The target is an XRE family transcriptional regulator from Chloroflexota.

Target sequence: MRARLTERETNDLVFELEERKYGRRFTSMELAQKANVSLDDVNRVENQIPIEDAQVVGRIARALGVRPELLRKIAGCEEMSNDELNQLHACLRQPEGEAAPECAQIGLG

Starting minibinder: MKKLTEEDEAVMERILSKMLFSQNQSKEEKEKANKKVRKILKESGLDLDIAYERGKELLEEYVKINPELKKYIRRFEEDFKKIEEEIKKEQ

Predicted starting complex, target first:
Amino acid sequence: MRARLTERETNDLVFELEERKYGRRFTSMELAQKANVSLDDVNRVENQIPIEDAQVVGRIARALGVRPELLRKIAGCEEMSNDELNQLHACLRQPEGEAAPECAQIGLG
Amino acid sequence: MKKLTEEDEAVMERILSKMLFSQNQSKEEKEKANKKVRKILKESGLDLDIAYERGKELLEEYVKINPELKKYIRRFEEDFKKIEEEIKKEQ
Repeated sequence: MRARLTERETNDLVFELEERKYGRRFTSMELAQKANVSLDDVNRVENQIPIEDAQVVGRIARALGVRPELLRKIAGCEEMSNDELNQLHACLRQPEGEAAPECAQIGLG
Repeated sequence: MKKLTEEDEAVMERILSKMLFSQNQSKEEKEKANKKVRKILKESGLDLDIAYERGKELLEEYVKINPELKKYIRRFEEDFKKIEEEIKKEQ
């Protein structure tokens, strides 16, 4: 079944990506600083509001270690299947750089 | 003060994100955001006084980084008190 993530699922995944890549959770302001974007841009992701500026999307995606296409799904702007979500969670338990090839296929960098 | 759990911190981040985003939206969209904040707070079970103080702490830290956000401190205080009153009214 395919569905858009809930806001809670979006926010939980952002935290998991931060923990995986940096070893801790960030506040929204810290993520904005890390990605070199505005707080409003990060708040848009958190509130599942599409960002039209592809450079902003790309900066947030790089900061979180994902491709822009996966970020759109994480932000609830595109649908994600239960299988994709389960695979993403499985991949997030693996250290960055040691992840299985299927993790890159879903967009985890 | 008692340290919040990771789950309660996640609740605080969701609440603050929604309240700050709504500051530049229409009155109707701001009211919708406040209703969602009330729902999140009720479902979380987080103590409202603790949530208020933690939200202020976070916003004050944001202001140290970006002073332009200082104008939102008073708006947070006003909106949170209204949200708190509505929650207590329903009990």

Nothing here comes from a binding experiment: structures and outcomes alike are computed predictions.

## Phe21 to leucine

What happens when F21L replaces an aromatic ring on the binder's first helix with a smaller, branched side chain? Computed binding goes up sharply. Phe21 lies against the target's Asn43, Arg44, Asn47 and Ile49, and leucine keeps all of these but Arg44. With no new partner to explain the gain, the likely reason is that leucine fits this surface more comfortably while remaining hydrophobic. This design becomes the parent, on which further swaps are made and against which they are judged.

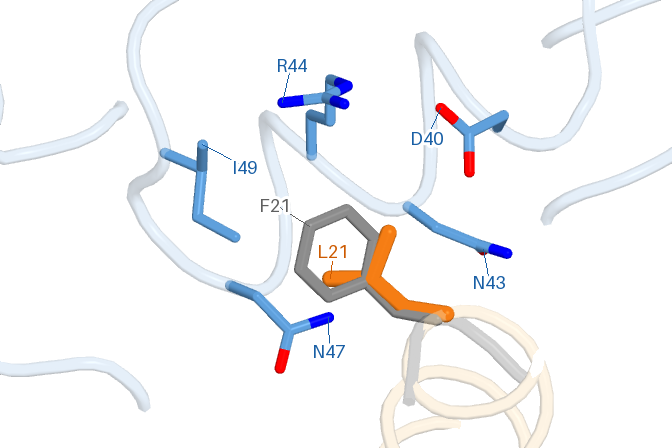
F21L, with the old side chain in gray, the new one in orange, and target residues Asp40, Asn43, Arg44, Asn47 and Ile49 in blue. Dashes in these pictures mark polar contacts in a single prediction; the discussion ignores those that don't recur across predictions.

## Ser17 to asparagine

Can one polar residue stand in for another, a turn earlier on that helix? With S17N, computed binding goes down steeply. Ser17 hydrogen-bonds to the target's Asn43, Glu46 and Asn47 and nestles against Glu46, whereas the asparagine design cannot be placed reliably on the target. An amide can also form hydrogen bonds, but it probably needs more room than this site offers. The parent keeps serine.

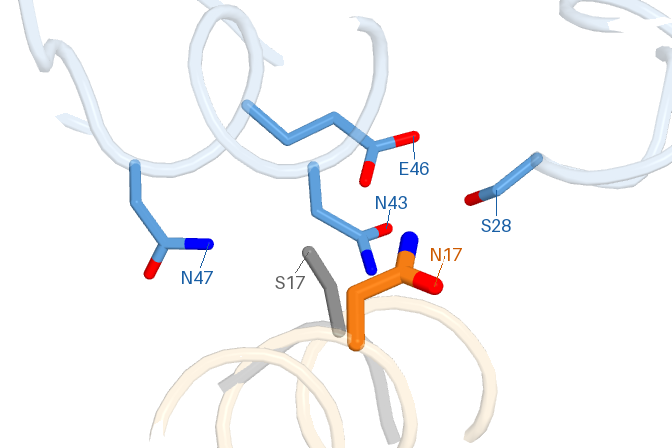
S17N, overlaid on the parent's pose, among target residues Ser28, Asn43, Glu46 and Asn47.

## Ile65 to serine

How does the binder's third helix respond to a small polar residue, in I65S? Computed binding goes down. Ile65 rests on the target's Met29 and Gln33, while serine offers only a hydrogen bond to Gln33. Elsewhere, binder Asn66 picks up contact with Met29, and binder Arg14 loses touch with target Asn11. The new contacts apparently do not repay the lost nonpolar packing, so isoleucine stays.

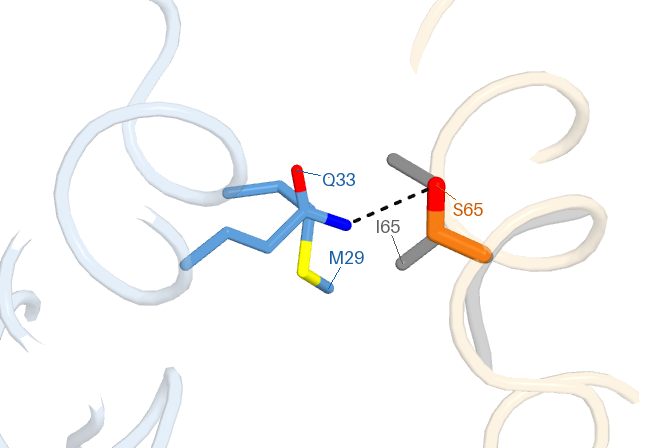
I65S beside the target's Met29 and Gln33.

## Glu6 to arginine

What does reversing a charge early in the first helix do? E6R sends computed binding down. Glu6 sits near the like-charged target Glu19, but engages target Arg25 through a salt bridge, packing and a backbone hydrogen bond. Arginine keeps the last two and inverts the electrostatics, pairing with Glu19 while bringing positive charge close to Arg25. That repulsion may outweigh the new pairing, though binder Arg14 also comes away from target Asn11. The swap is dropped.

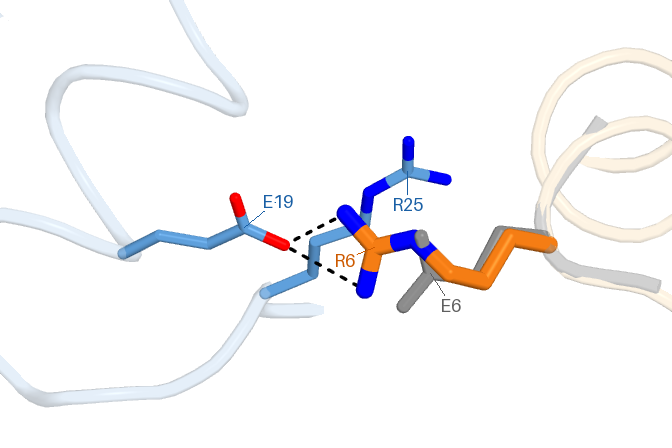
E6R with the target's Glu19 and Arg25.

## Asn24 to tyrosine

Suppose N24Y adds a large ring toward the other end of that helix: what follows? Computed binding goes down. Asn24 only grazes the target's Asp40, and tyrosine presses against it. Covering a carboxylate with a ring may deprive it of water without giving it a charged partner, so more contact need not help. Asparagine remains.

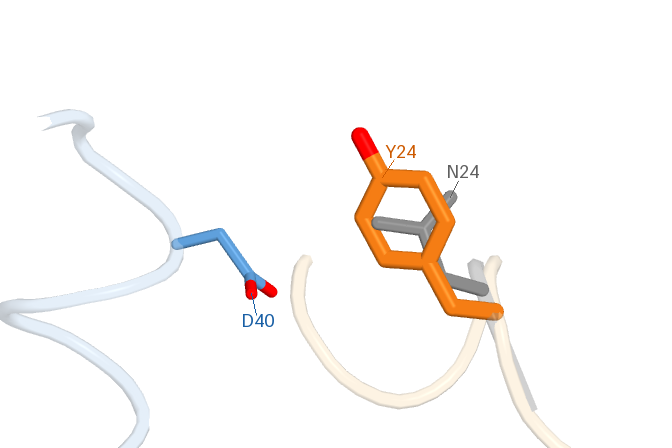
N24Y next to the target's Asp40.

## Leu21 to alanine

What if binder position 21 shrinks again, through L21A? Computed binding goes down a long way. Leucine reaches the target's Asn43, Asn47 and Ile49, but with alanine no dependable bound arrangement emerges. A lone methyl group is presumably too short to cover this patch. The earlier gain therefore looks like a matter of fit, with leucine near the preferred size, and leucine stays.

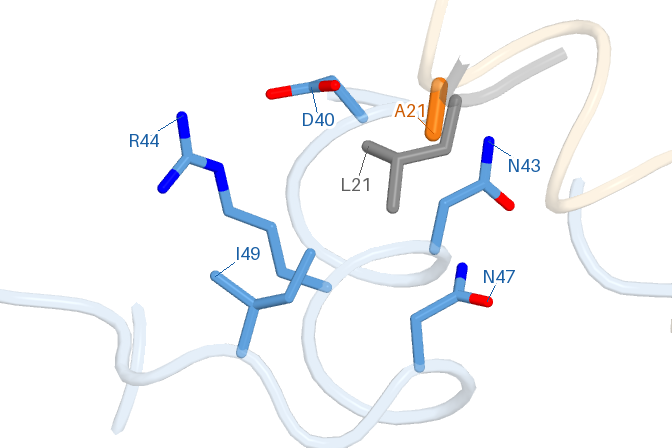
L21A facing the target's Asn43, Arg44, Asn47 and Ile49.

## Tyr62 to glutamate

Can an acid take the place of a ring on the third helix? Y62E brings computed binding down heavily. Tyr62 lies across the target's Thr27, Met29 and Leu39, and the glutamate design has no clear position on the target. This largely nonpolar patch is probably a poor home for a charge that prefers water. The parent is unchanged.

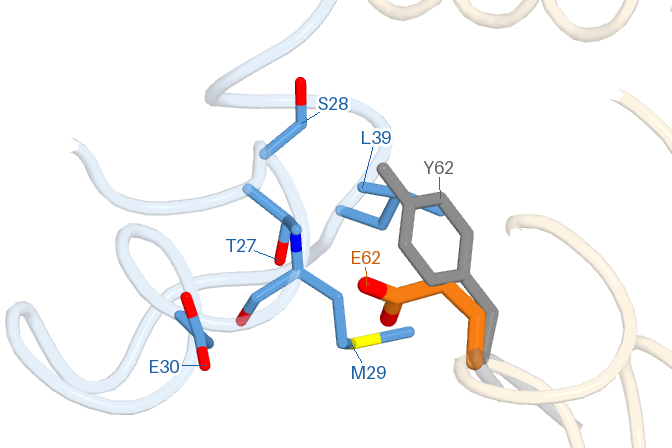
Y62E, superimposed on the parent's pose, near the target's Thr27, Met29, Glu30 and Leu39.

## Glu6 to glutamine

And if binder position 6 is made neutral, with E6Q? Computed binding stays about level. Glutamine still leans on target Arg25 but gives up the salt bridge and backbone hydrogen bond, while a hydrogen bond replaces the repulsion with target Glu19. The binder's Glu7 also loses its salt bridge to target Arg8. Gains and losses seem to cancel, which suggests that the pairing with Arg25 is dispensable. The parent retains Glu6.

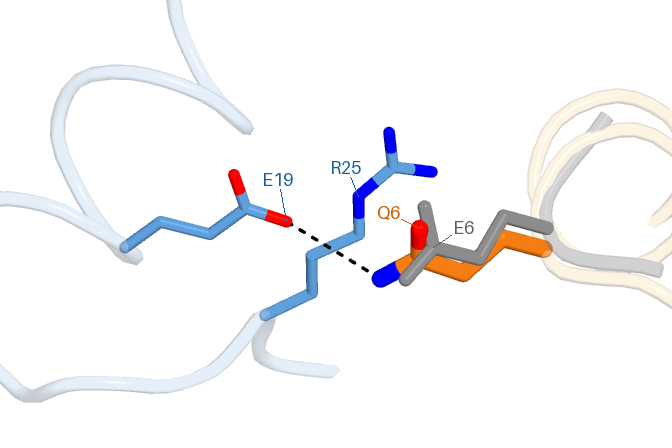
E6Q alongside the target's Glu19 and Arg25.

## Glu13 to tyrosine

What does an aromatic ring do in the middle of the first helix? After E13Y, computed binding is essentially unchanged. Both side chains touch the target's Phe15 and Thr27, but tyrosine lacks glutamate's hydrogen bonds to the side chain and backbone of target Ser28. Binder Arg14 meanwhile gains a salt bridge to target Glu7. Either that compensates or the Ser28 bonds are worth little. The swap is not carried forward.

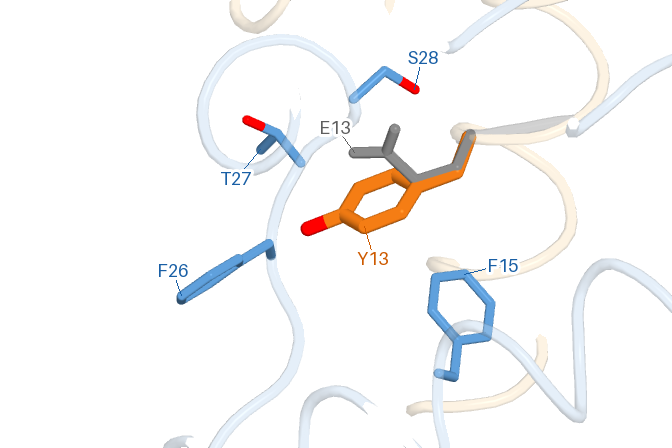
E13Y with the target's Phe15, Phe26, Thr27 and Ser28.

## Leu21 to lysine

Would a long side chain with a charged tip serve at binder position 21? Computed binding goes down markedly with L21K. Leucine's packing against the target's Asn43, Asn47 and Ile49 gives way to a complex too uncertain to read. Lysine has length, but plausibly lacks the branched, nonpolar shape this site favors, and target Arg44 nearby could repel it. Leucine is kept.

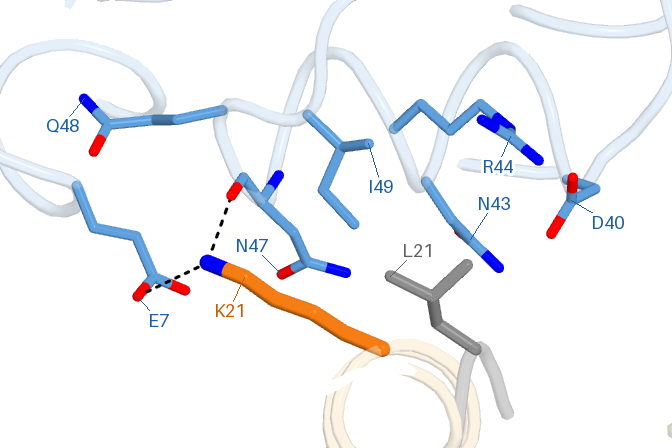
L21K amid the target's Asp40, Asn43, Arg44, Asn47 and Ile49.

## Ala51 to serine

What comes of adding a single hydroxyl to the third helix, in A51S? Computed binding goes far down. Ala51 makes no consistent contact with the target, yet the serine design finds no convincing way to dock. The contacts do not explain this. Serine favors helices less than alanine and might disturb the binder's own fold, but that is conjecture. Alanine stays.

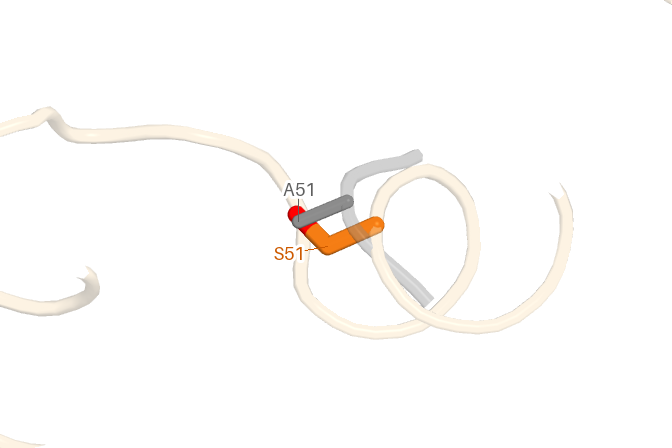
A51S, with no target residue near enough to show.

## Lys18 to leucine

How does the first helix fare when K18L trades a charge for a hydrophobic group? Computed binding goes down sharply. Lys18 forms a salt bridge with the target's Glu7 and a hydrogen bond with its Asn47. Leucine can make neither, and the design's placement becomes uncertain. These polar links probably help to locate the helix, and the parent holds on to them.

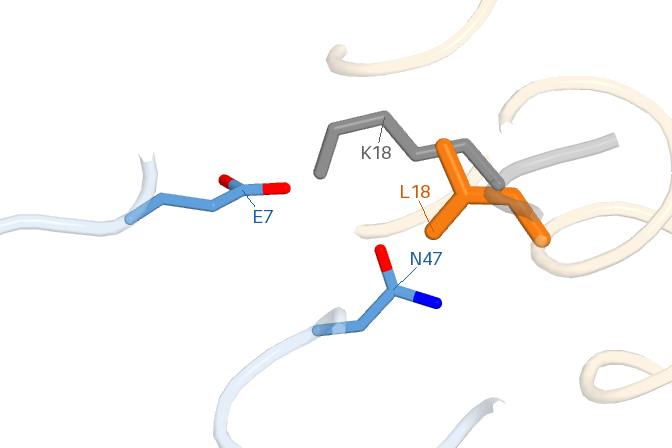
K18L near the target's Glu7 and Asn47.

## Tyr62 to phenylalanine

What if binder position 62 keeps its ring and sheds only the hydroxyl? Y62F drives computed binding down by a wide margin. No trustworthy complex is predicted, although phenylalanine should be able to cover the target's Thr27, Met29 and Leu39 much as tyrosine does. Tyr62 shows no hydrogen bond to the target, so the contacts leave the loss unexplained. Taken with Y62E, it suggests that neither polarity nor a ring suffices alone. Tyrosine remains.

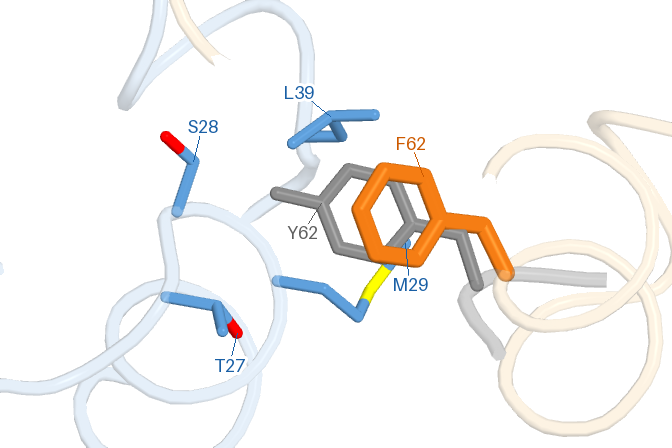
Y62F against the target's Thr27, Ser28, Met29 and Leu39.

## Glu13 to lysine

What does a charge reversal do at binder position 13? With E13K, computed binding goes up. Lysine keeps contact with target Phe15 but leaves Thr27 and Ser28, instead hydrogen-bonding to target Asn11 and lying against both Asn11 and Glu46. Its long, flexible chain appears to suit these partners, and a positive charge near Glu46 may help, although no salt bridge is seen. Tyrosine also gives up the Ser28 bonds, without a gain, so the new contacts are the likelier cause. This design, carrying F21L and E13K, becomes the parent.

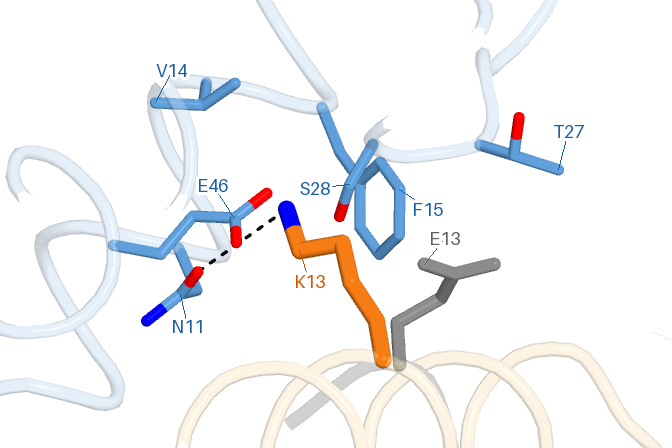
E13K among the target's Asn11, Phe15, Thr27, Ser28 and Glu46.

## Ser17 to leucine

Could a hydrophobic side chain work at binder position 17? S17L takes computed binding down steeply. Leucine cannot reproduce serine's hydrogen bonds to the target's Asn43, Glu46 and Asn47, and the design settles into no reliable position. Since polar asparagine also fares badly, the site probably calls for small size, with the hydroxyl supplying the bonds. Serine is retained.

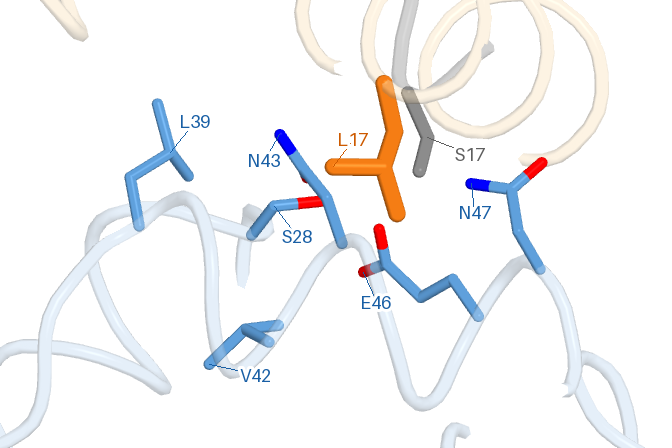
S17L, laid over the parent's pose, with the target's Val42, Asn43, Glu46 and Asn47.

## Asn66 to methionine

What does N66M, in the binder loop after the third helix, bring? Computed binding holds roughly steady. Asn66 scarcely brushes the target's Met29, whereas methionine settles against it. The extra contact may count for little because binder Tyr62 and Ile65 already cover that residue. The parent stands.

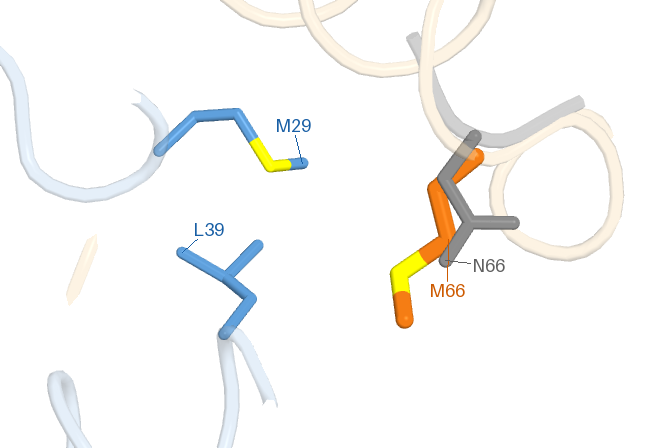
N66M beside the target's Met29 and Leu39.

## What the target wants

The best design overall carries F21L and E13K, and its computed binding is far above that of the starting design, with a confidently predicted interface.

Final sequence: MKKLTEEDEAVMKRILSKMLLSQNQSKEEKEKANKKVRKILKESGLDLDIAYERGKELLEEYVKINPELKKYIRRFEEDFKKIEEEIKKEQ

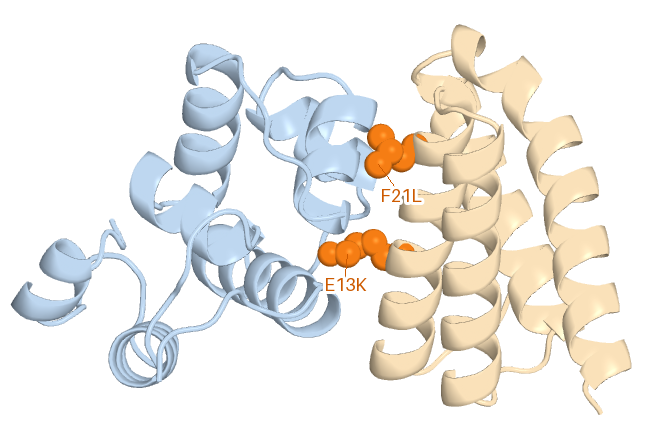
The whole final complex, with the target in pale blue, the binder in pale orange, and the changed side chains, Lys13 and Leu21, as orange spheres.

On the binder's first helix, the predictions favor a medium-sized, branched hydrophobic residue, Leu21, against the target's Asn43 and Asn47. They favor the small hydroxyl of Ser17 among target Asn43, Glu46 and Asn47, and the charged tip of Lys18 toward target Glu7 and Asn47. At binder position 13, lysine does best of those tried, reaching target Asn11, Phe15 and Glu46. On the third helix, they favor Tyr62, hydroxyl included, over target Thr27, Met29 and Leu39, with nonpolar Ile65 against Met29 and Gln33.

The modelled binder tolerates glutamine at position 6 and methionine at 66. The predictions argue against larger residues at 17, a tiny or positively charged one at 21, leucine at 18, arginine at 6, a bulky ring at 24, serine at 65, and glutamate or phenylalanine at 62. They also favor keeping Ala51, even though it has no steady contact with the target.